Researcher: The target is a bacterial penicillin-binding protein transpeptidase domain-containing protein, possibly just one domain of it: MSKSKTFDGVTPSIWECVKATSLKEHGTVYAPPGANSGTAKTSTIVGEVLLEFNFNPTSNSVAYTIIKKPGLASESQIWKGIESTIKGCSKK

The starting binder is a nanobody: EVQLLESGGGEVQPGGSLRLSCAASGFTVFNKWLSWYRQAPGKQREWVSTIDFLDGTAYAESVKGRFTISRDNAKNTLYLQMSSLRAEDTAVYYCAKLNLAERGPVPRLPADYWGQGTLVTVKP

Structure prediction before any mutation:
């Protein structure tokens, strides 16, 4: 069973900021480019974090599912990281 | 504005210990890729240690087992705990905030922002 979490309050402009910020801050690559659903892949020192994402611009929400992570990596730290990026992007 | 301010450097005898601090402002240290580098007189800046956004750590071979990188999210500060110091560890130590949009070999990724440095002198 995959672990999933949905974040609300993510407008299209906030979503673009989230993708750009996560690339710069974490090295996260969203694919396909410009798509509202796909994968978000991030390398770490000890392995890879692979998320599936689904951004809904009508409901202003994005759902993530953890597909792959290093065994000792904290799921809660992944979710808190996404939340922090969204909050930073929401300040405008 | 992003700022990084190192402190904790000084003179120490061989075998001694120091803890370096890097106080961050303009961003949170939580879930960031951060590094320590050092530069000895007449040498190129060299990578010392990196902490990734999930608290994974890596160290240069020359410091493994002697240095520990960590962060304190409440104080918004990155640390480098140095022990068993040797004369070869004498250098100006810099903390760095990495830019992962730039490609480079992990764990030595390019940095956007650097501190001013703090001098560590290990007496002969």
């Amino acid at each position: 069973m995959s672990k999933s979490k949905t974040f609300d309050g993510v407008t299209p402009s906030i979503w673009e900021c989230v993708k750009a910020t996560s690339l710069k801050e974490h090295g996260t690559v969203y694919a396909p480019p410009g798509a509202n659903s796909g994968t978000a892949k991030t390398s770490t020192i000890v392995g890879e974090v692979l998320l599936e994402f689904n951004f809904n611009p009508t409901s202003n929400s994005v759902a993530y599912t953890i597909i792959k992570k290093p065994g000792l990596a904290s799921e809660s730290q992944i979710w808190k990281g996404i939340e922090s990026t969204i909050k930073g992007c929401s300040k405008k | 504005e992003v700022q990084l301010l190192e402190s904790g450097g000084g003179e120490v005898q061989p075998g001694g210990s120091l803890r370096l601090s890097c106080a961050a402002s303009g961003f949170t240290v939580f879930n960031k890729w951060l590094s320590w580098y050092r530069q000895a007189p007449g040498k190129q800046r060299e990578w010392v240690s990196t902490i990734d956004f999930l608290d994974g750590t890596a160290y240069a071979e020359s410091v493994k087992g002697r240095f520990t990188i960590s962060r304190d999210n409440a104080k918004n500060t990155l640390y480098l705990q140095m022990s068993s110091l040797r004369a070869e560890d004498t250098a100006v130590y810099y903390c760095a905030k990495l830019n992962l949009a730039e490609r480079g070999p992990v764990p030595r990724l390019p940095a956007d922002y650097w501190g001013q440095g703090t001098l560590v002198t290990v007496k002969p």

Where do they meet?

Modeller: The site includes target residues Leu23 to Gly27, a strand and loop from Thr42 to Val46, and a helix bearing Gln77 to Ser84. The nanobody's CDR1 and CDR2 reach across these, while CDR3 lies along the first stretch. Numbering is sequential along each chain, without an antibody scheme. All structures and binding effects here are computed, not measured.

Researcher: What does p.Gly56Phe + p.Leu100Ala do to the binder?

Modeller: It is predicted to bind far better and becomes the parent, the design that new mutations build on. In CDR2, Gly56 only grazes target Ile45, whereas phenylalanine reaches a hydrophobic patch of target Val46, Leu72 and Ala73. In CDR3, Ala100 gives up some packing but keeps the backbone hydrogen bond to target Lys24. Covering the patch plausibly drives the gain, though the mutations are not separated.

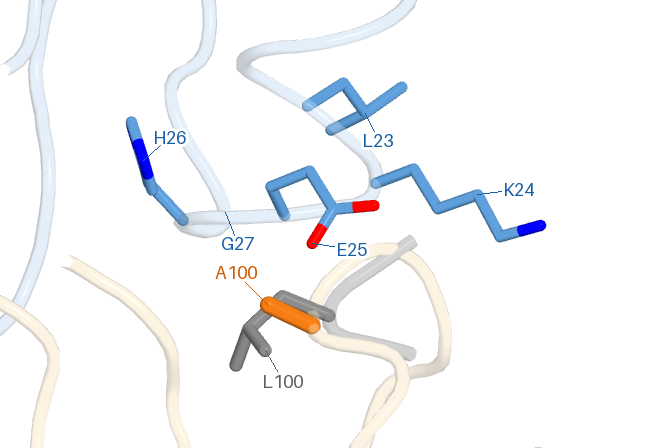
Binder p.Leu100Ala, with the old side chain gray, the new one orange, and target Leu23 to Gly27 blue. Throughout, dashed lines are the polar contacts of just the one model drawn; the text goes by what most predictions agree on, which may be fewer bonds.

Researcher: How about p.Ala101Glu + p.Val106Trp in CDR3?

Modeller: Predicted binding is about the same, so the parent stays. Glu101 still rests against target Leu23 but loses the backbone hydrogen bond to it. Trp106 meets target Ser43 where valine meets Ile45. The larger side chains seem to trade contacts without a net benefit.

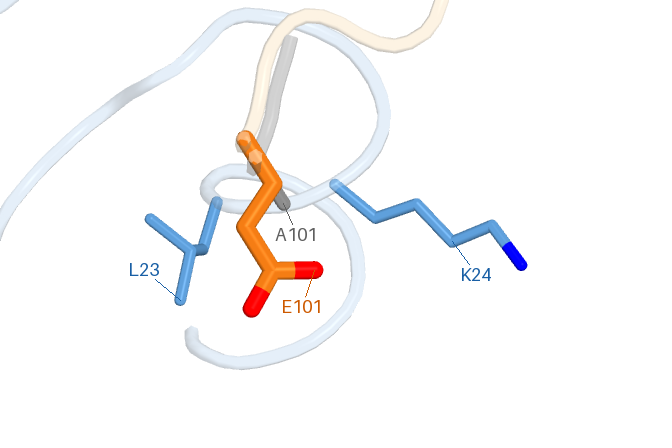
Binder p.Ala101Glu beside target Leu23 and Lys24.

Researcher: And p.Phe30Tyr + p.Thr50Val?

Modeller: The calculation disfavors it. Phe30 in CDR1 lies against the target helix at Lys80, Gly81 and Ser84, while tyrosine only skims that helix, perhaps because its hydroxyl fits poorly. Binder position 50 hardly reaches target Ile45 with either side chain, but the two mutations' effects are not separated.

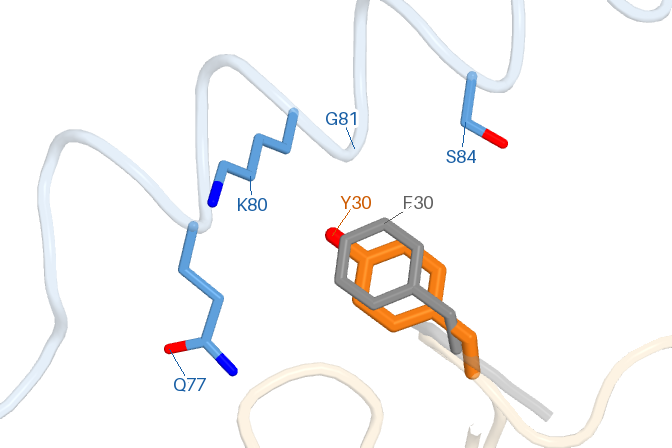
Binder p.Phe30Tyr with target Gln77, Lys80, Gly81 and Ser84.

Researcher: What happens with p.Phe56Gly + p.Ala100Met?

Modeller: This candidate is predicted to bind worse. Removing the ring uncovers target Val46, Leu72 and Ala73. Met100 keeps the backbone bond to target Lys24 and adds contact with Glu25, apparently too little compensation. Binder Trp33 also loses its hold on target His26.

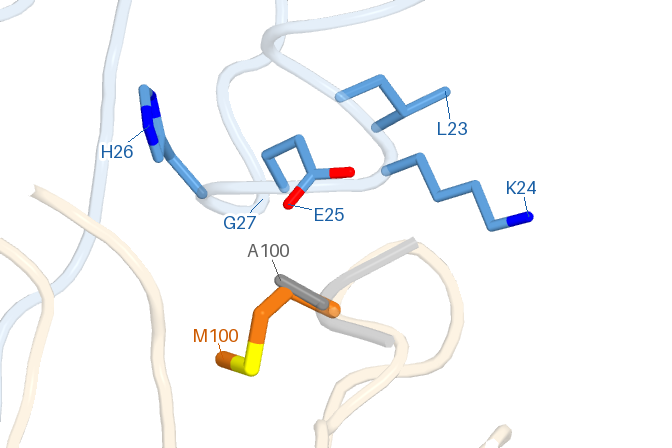
Binder p.Ala100Met alongside target Leu23 to Gly27.

Researcher: What about p.Asn31Leu + p.Leu54Val?

Modeller: The pair is predicted to impair binding greatly. Asn31 in CDR1 hydrogen-bonds to the backbone of target Gly81, which a leucine side chain cannot do. In CDR2, the shorter Val54 touches target Thr44 instead of Gln77 and Ile78. Both mutations may loosen the grip on that helix, and binder Ala100 loses its backbone bond to target Lys24 too.

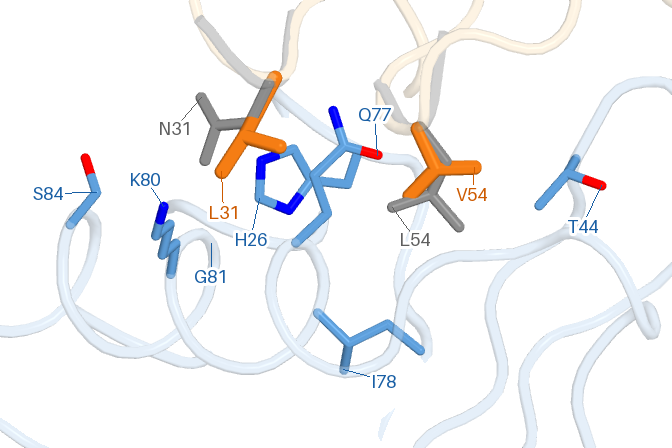
Binder p.Asn31Leu + p.Leu54Val among target His26, Thr44, Gln77, Ile78 and Gly81.

Researcher: And p.Phe53His alone?

Modeller: It is less likely to bind, by the model. Phe53 in CDR2 spans target His26, Thr42 and Thr44. Histidine keeps only the His26 contact, and binder Trp33 loses its own contacts with that residue. A smaller, more polar ring seems a poorer match for this surface.

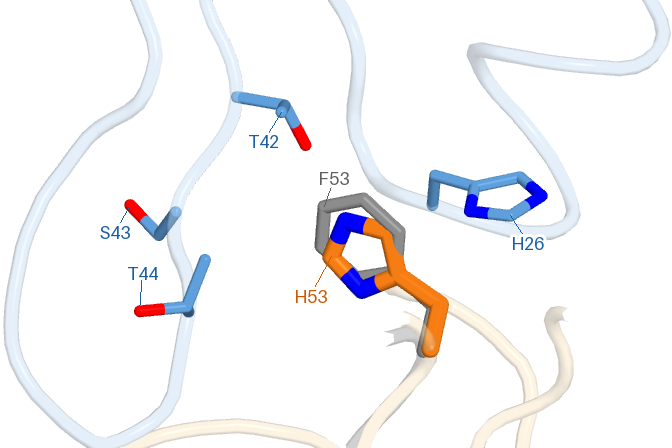
Binder p.Phe53His near target His26, Thr42 and Thr44.

Researcher: How does p.Phe53Ser + p.Asn99Gln fare?

Modeller: It is strongly disfavored by the calculation. Ser53 hydrogen-bonds to target His26 and the Glu25 backbone but leaves both threonines, while Gln99 in CDR3 finds no lasting partner. The binder shifts, and its Phe30 comes off target Lys80 and Gly81. The new hydrogen bonds apparently cannot replace the lost packing.

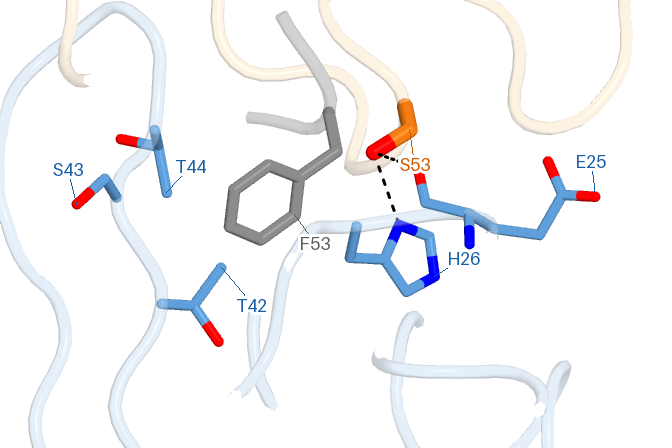
Binder p.Phe53Ser with target Glu25, His26, Thr42 and Thr44.

Researcher: What of p.Trp33Gln + p.Leu54Phe?

Modeller: Predicted binding is far worse. Trp33 in CDR1 bridges target His26, Thr44 and Ile45 and hydrogen-bonds to the His26 backbone; glutamine merely brushes Ile45. Phe54 finds new contacts, including target Val49, but the binder moves and its Phe30 and Asn31 lose helix contacts. Either the missing indole or the added bulk could be responsible.

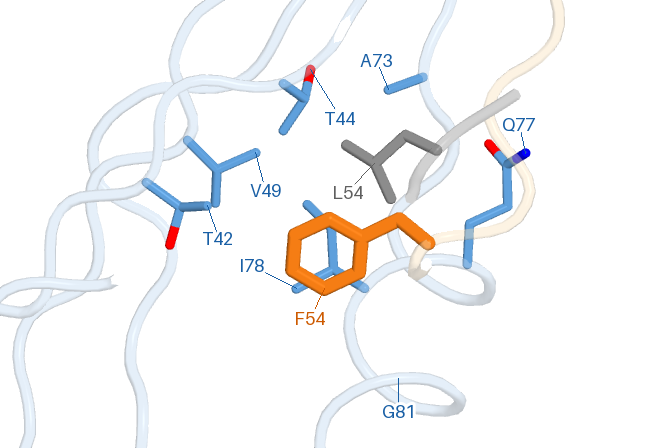
Binder p.Leu54Phe among target Thr44, Val49, Gln77, Ile78 and Gly81.

Researcher: And p.Asn31Asp + p.Ala58Glu?

Modeller: The calculation sees little difference, and the parent is kept. Asp31 exchanges the hydrogen bond to target Gly81 for one to His26, so one polar contact may substitute for another. Glu58 in CDR2 leans on target Ile45, as alanine does.

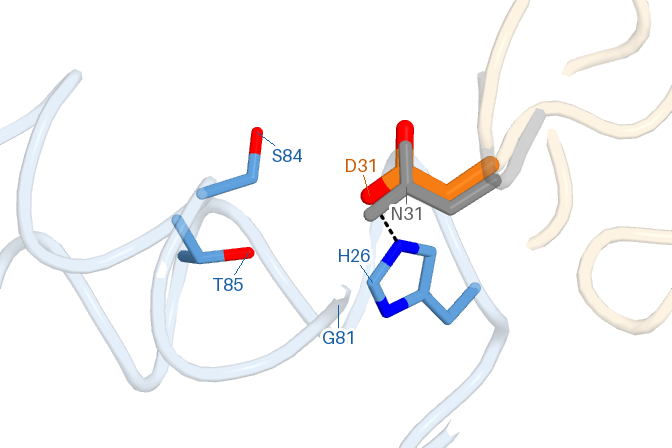
Binder p.Asn31Asp near target His26, Gly81 and Ser84.

Researcher: What does p.Asn31Gly + p.Phe56Gly give?

Modeller: A candidate much less likely to bind, by the model. Gly31 retains the backbone bond to target His26 but has no side chain to reach Gly81. Gly56 again abandons the target's hydrophobic patch. Glycines may also make both loops more flexible and costlier to order.

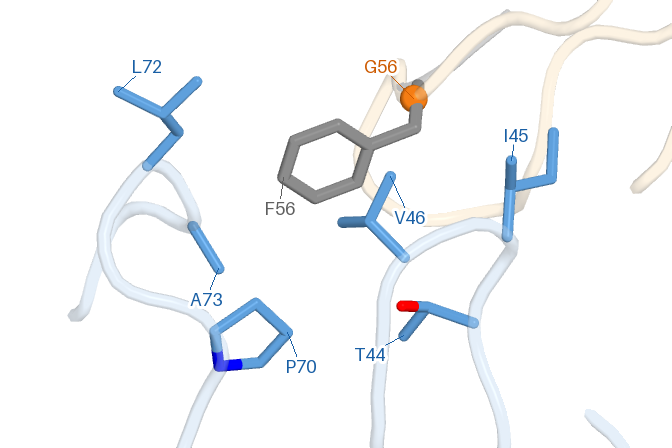
Binder p.Phe56Gly with target Ile45, Val46, Leu72 and Ala73.

Researcher: And p.Phe53Asn by itself?

Modeller: It is predicted to impair binding severely. Asparagine makes only glancing contact where the ring sits against target His26, Thr42 and Thr44. Binder Asn31 and Trp33 also lose their hydrogen bonds to the target backbone, suggesting that nonpolar packing at position 53 helps seat CDR1.

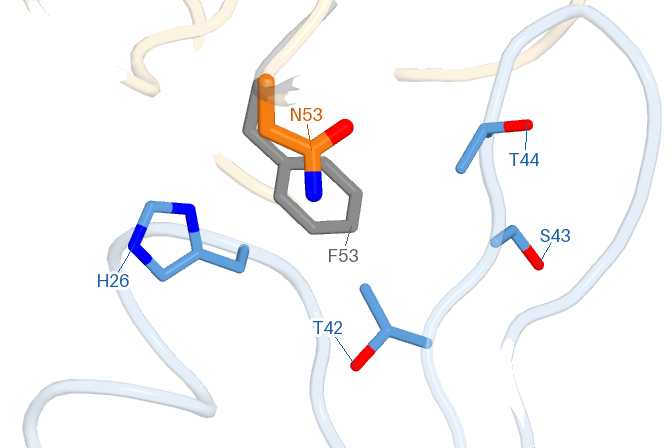
Binder p.Phe53Asn beside target His26 and Thr42 to Thr44.

Researcher: How about p.Asn31His + p.Trp33Ser?

Modeller: The calculation heavily disfavors it. His31 hydrogen-bonds to target His26 and touches Gly81, but little Ser33 makes none of tryptophan's contacts. The salt bridge from binder Lys97 to target Glu25 also goes. Losing the indole is a likely cause, although histidine may contribute.

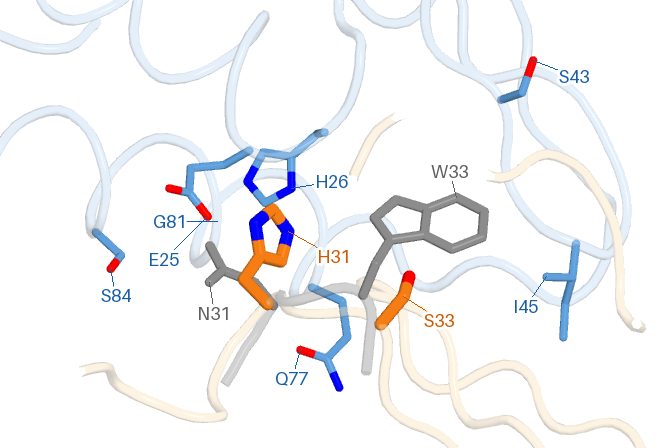
Binder p.Asn31His + p.Trp33Ser with target Glu25, His26, Ile45 and Gly81.

Researcher: What comes of p.Phe30Thr + p.Asn99Asp?

Modeller: It is predicted to bind much worse. Asp99 forms a salt bridge with target Lys24, which asparagine scarcely reaches. However, Thr30 has no stable contact with the target helix, and binder Asn31 loses its bond to target Gly81. The new charge pair seems unable to offset the missing ring.

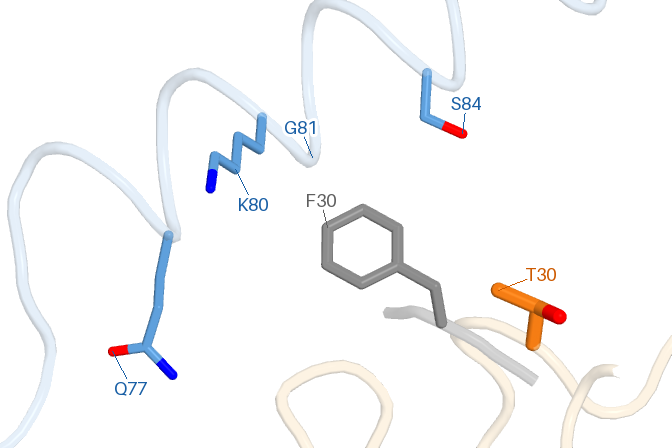
Binder p.Phe30Thr near target Gln77, Lys80, Gly81 and Ser84.

Researcher: And p.Asp52Phe + p.Asp55Asn in CDR2?

Modeller: By the model, this candidate is far less likely to bind. In the parent, Asp52 hydrogen-bonds to the backbone of target Ile45, and Asp55 to target Gln77. A phenylalanine side chain cannot make the former bond, but the candidate has no reliable predicted placement, so its contacts cannot explain the result.

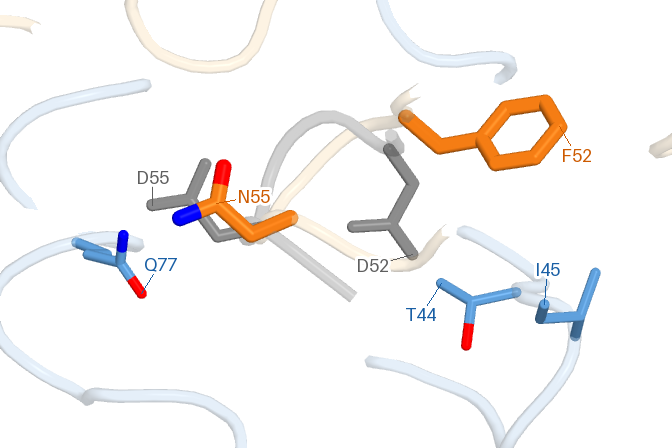
Binder p.Asp52Phe + p.Asp55Asn with target Thr44, Ile45 and Gln77.

Researcher: What about p.Asp55His + p.Ala100Met?

Modeller: That is predicted to impair binding. His55 rests against target Gln77 without aspartate's hydrogen bond. Met100 again adds contact with target Glu25, while binder Asn31 and Trp33 lose their bonds to the target backbone. Exchanging these polar contacts for packing may be the cost.

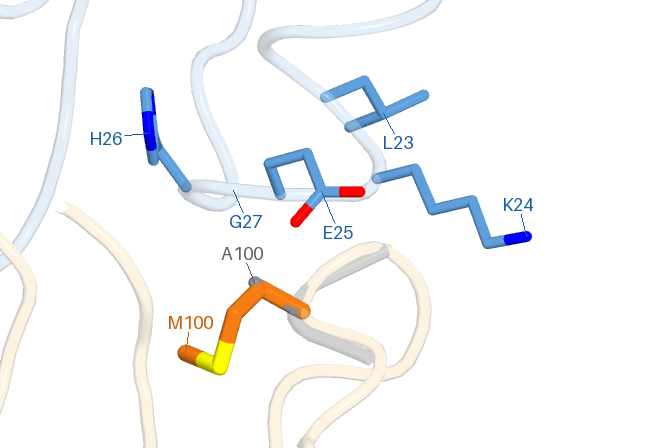
Binder p.Ala100Met next to target Lys24, Glu25 and His26.

Researcher: How does p.Trp33Ala + p.Phe56Met compare?

Modeller: It is predicted to bind far worse than the parent. Met56 still covers target Val46, Leu72 and Ala73 and also reaches Ile45. Ala33 keeps none of tryptophan's contacts, and binder Lys97 again loses its salt bridge to target Glu25. This fits the other replacements of binder Trp33, though each comes with a second mutation.

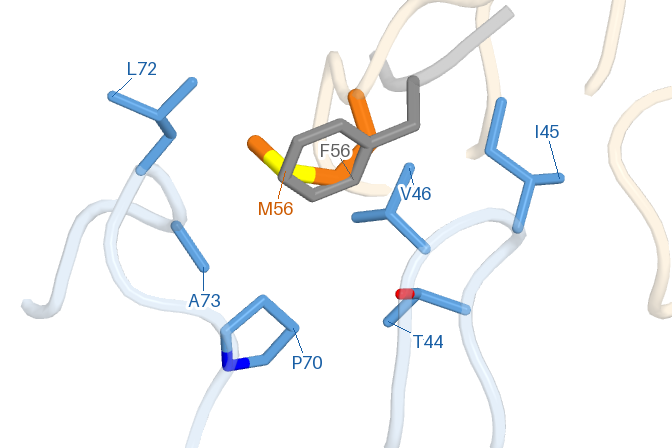
Binder p.Phe56Met with target Ile45, Val46, Leu72 and Ala73.

Researcher: And p.Phe53Leu alone?

Modeller: It is favored by the calculation and becomes the parent. Leucine keeps contact with target His26 and Thr42 while giving up Thr44, and binder Asn31 now nestles against target His26. Given the histidine and asparagine results, this position appears to suit a hydrophobic side chain, with no need for a ring.

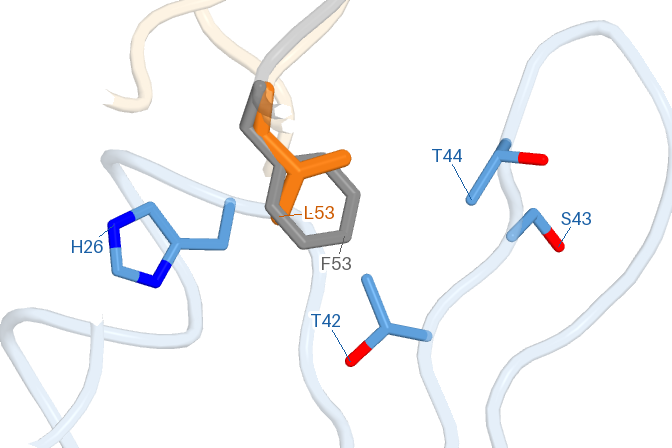
Binder p.Phe53Leu near target His26, Thr42 and Thr44.

Researcher: What about p.Asn99Ser + p.Pro110Lys in CDR3?

Modeller: The pair is predicted to improve binding, and both mutations join the parent. Ser99, like asparagine, only grazes target Lys24, and neither side chain at position 110 holds a contact, so direct contacts do not explain the gain. The loop may settle differently: binder Ala100 now leans on target Lys24, and binder Pro107 on target Leu23. Binder Lys32 also gains a salt bridge to target Glu25, although binder Asn31 and Trp33 each lose a hydrogen bond to target His26.

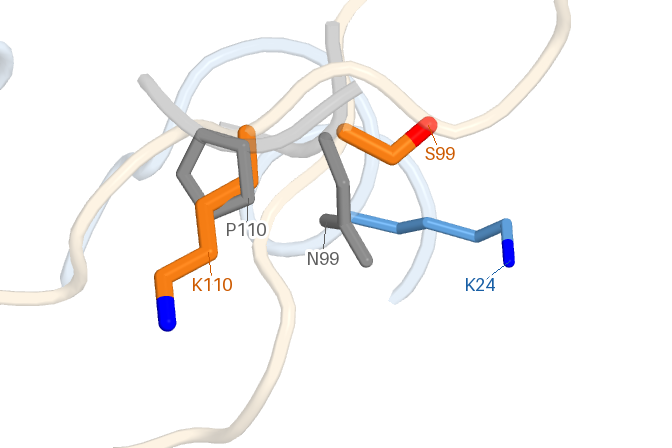
Binder p.Asn99Ser + p.Pro110Lys with target Lys24.

Researcher: And p.Leu53Met + p.Asp55Tyr?

Modeller: The calculation disfavors it, so the parent stays. Met53 keeps leucine's contacts and adds a backbone hydrogen bond to target Gln77, while Tyr55 touches Gln77 without aspartate's hydrogen bond. Binder Lys32 loses its salt bridge too. As with histidine at position 55, the missing aspartate may matter, but its effect is not isolated.

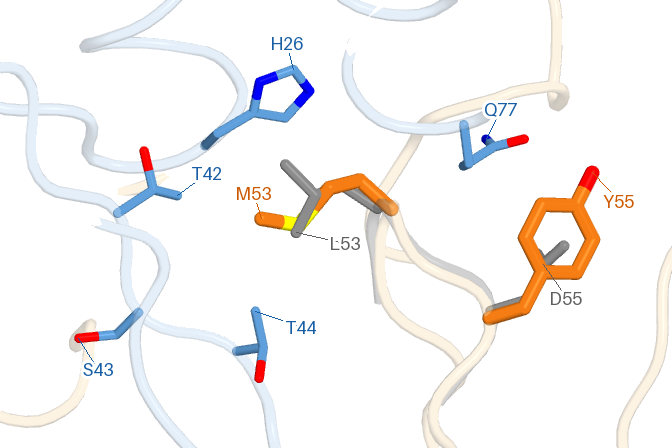
Binder p.Leu53Met + p.Asp55Tyr among target His26, Thr42 and Gln77.

Researcher: Which design comes out best overall?

Modeller: The one carrying p.Phe53Leu + p.Gly56Phe + p.Asn99Ser + p.Leu100Ala + p.Pro110Lys. It is predicted to bind far better than the start, with a confidently modelled interface. Its sequence is: EVQLLESGGGEVQPGGSLRLSCAASGFTVFNKWLSWYRQAPGKQREWVSTIDLLDFTAYAESVKGRFTISRDNAKNTLYLQMSSLRAEDTAVYYCAKLSAAERGPVPRLKADYWGQGTLVTVKP

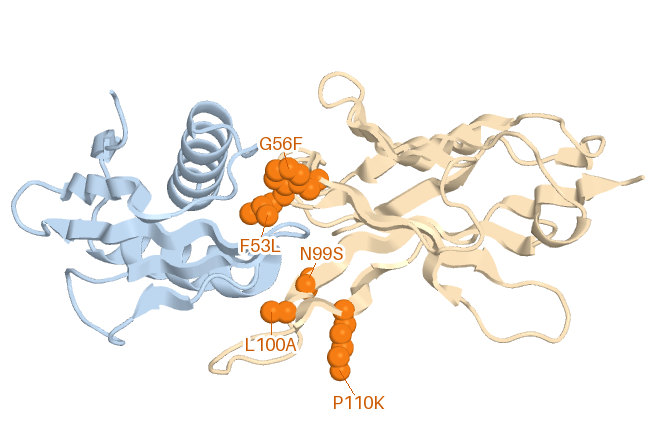
The final complex, with the target pale blue, the binder pale orange, and side chains that differ from the start as orange spheres.

Researcher: So what does this target want from a binder?

Modeller: The predictions favor hydrophobic side chains in CDR1 and CDR2: Phe30 and Leu54 against the target helix, Trp33 over target Thr44 and Ile45, leucine at 53 beside target His26 and Thr42, and Phe56 on the patch of target Val46, Leu72 and Ala73. Around these, they favor keeping a small hydrogen-bonding side chain at binder position 31, aspartates at 52 and 55, and lysines at 32 and 97 facing target Glu25. In CDR3, the favored design has small residues at 99 and 100, with the backbone bonded to target Lys24.

They disfavor polar side chains at binder position 53, and candidates that shrink Trp33, replace Phe30, return position 56 to glycine, or swap either aspartate for a ring. Only position 53 is varied alone, so the other preferences are inferred from paired mutations and modelled contacts.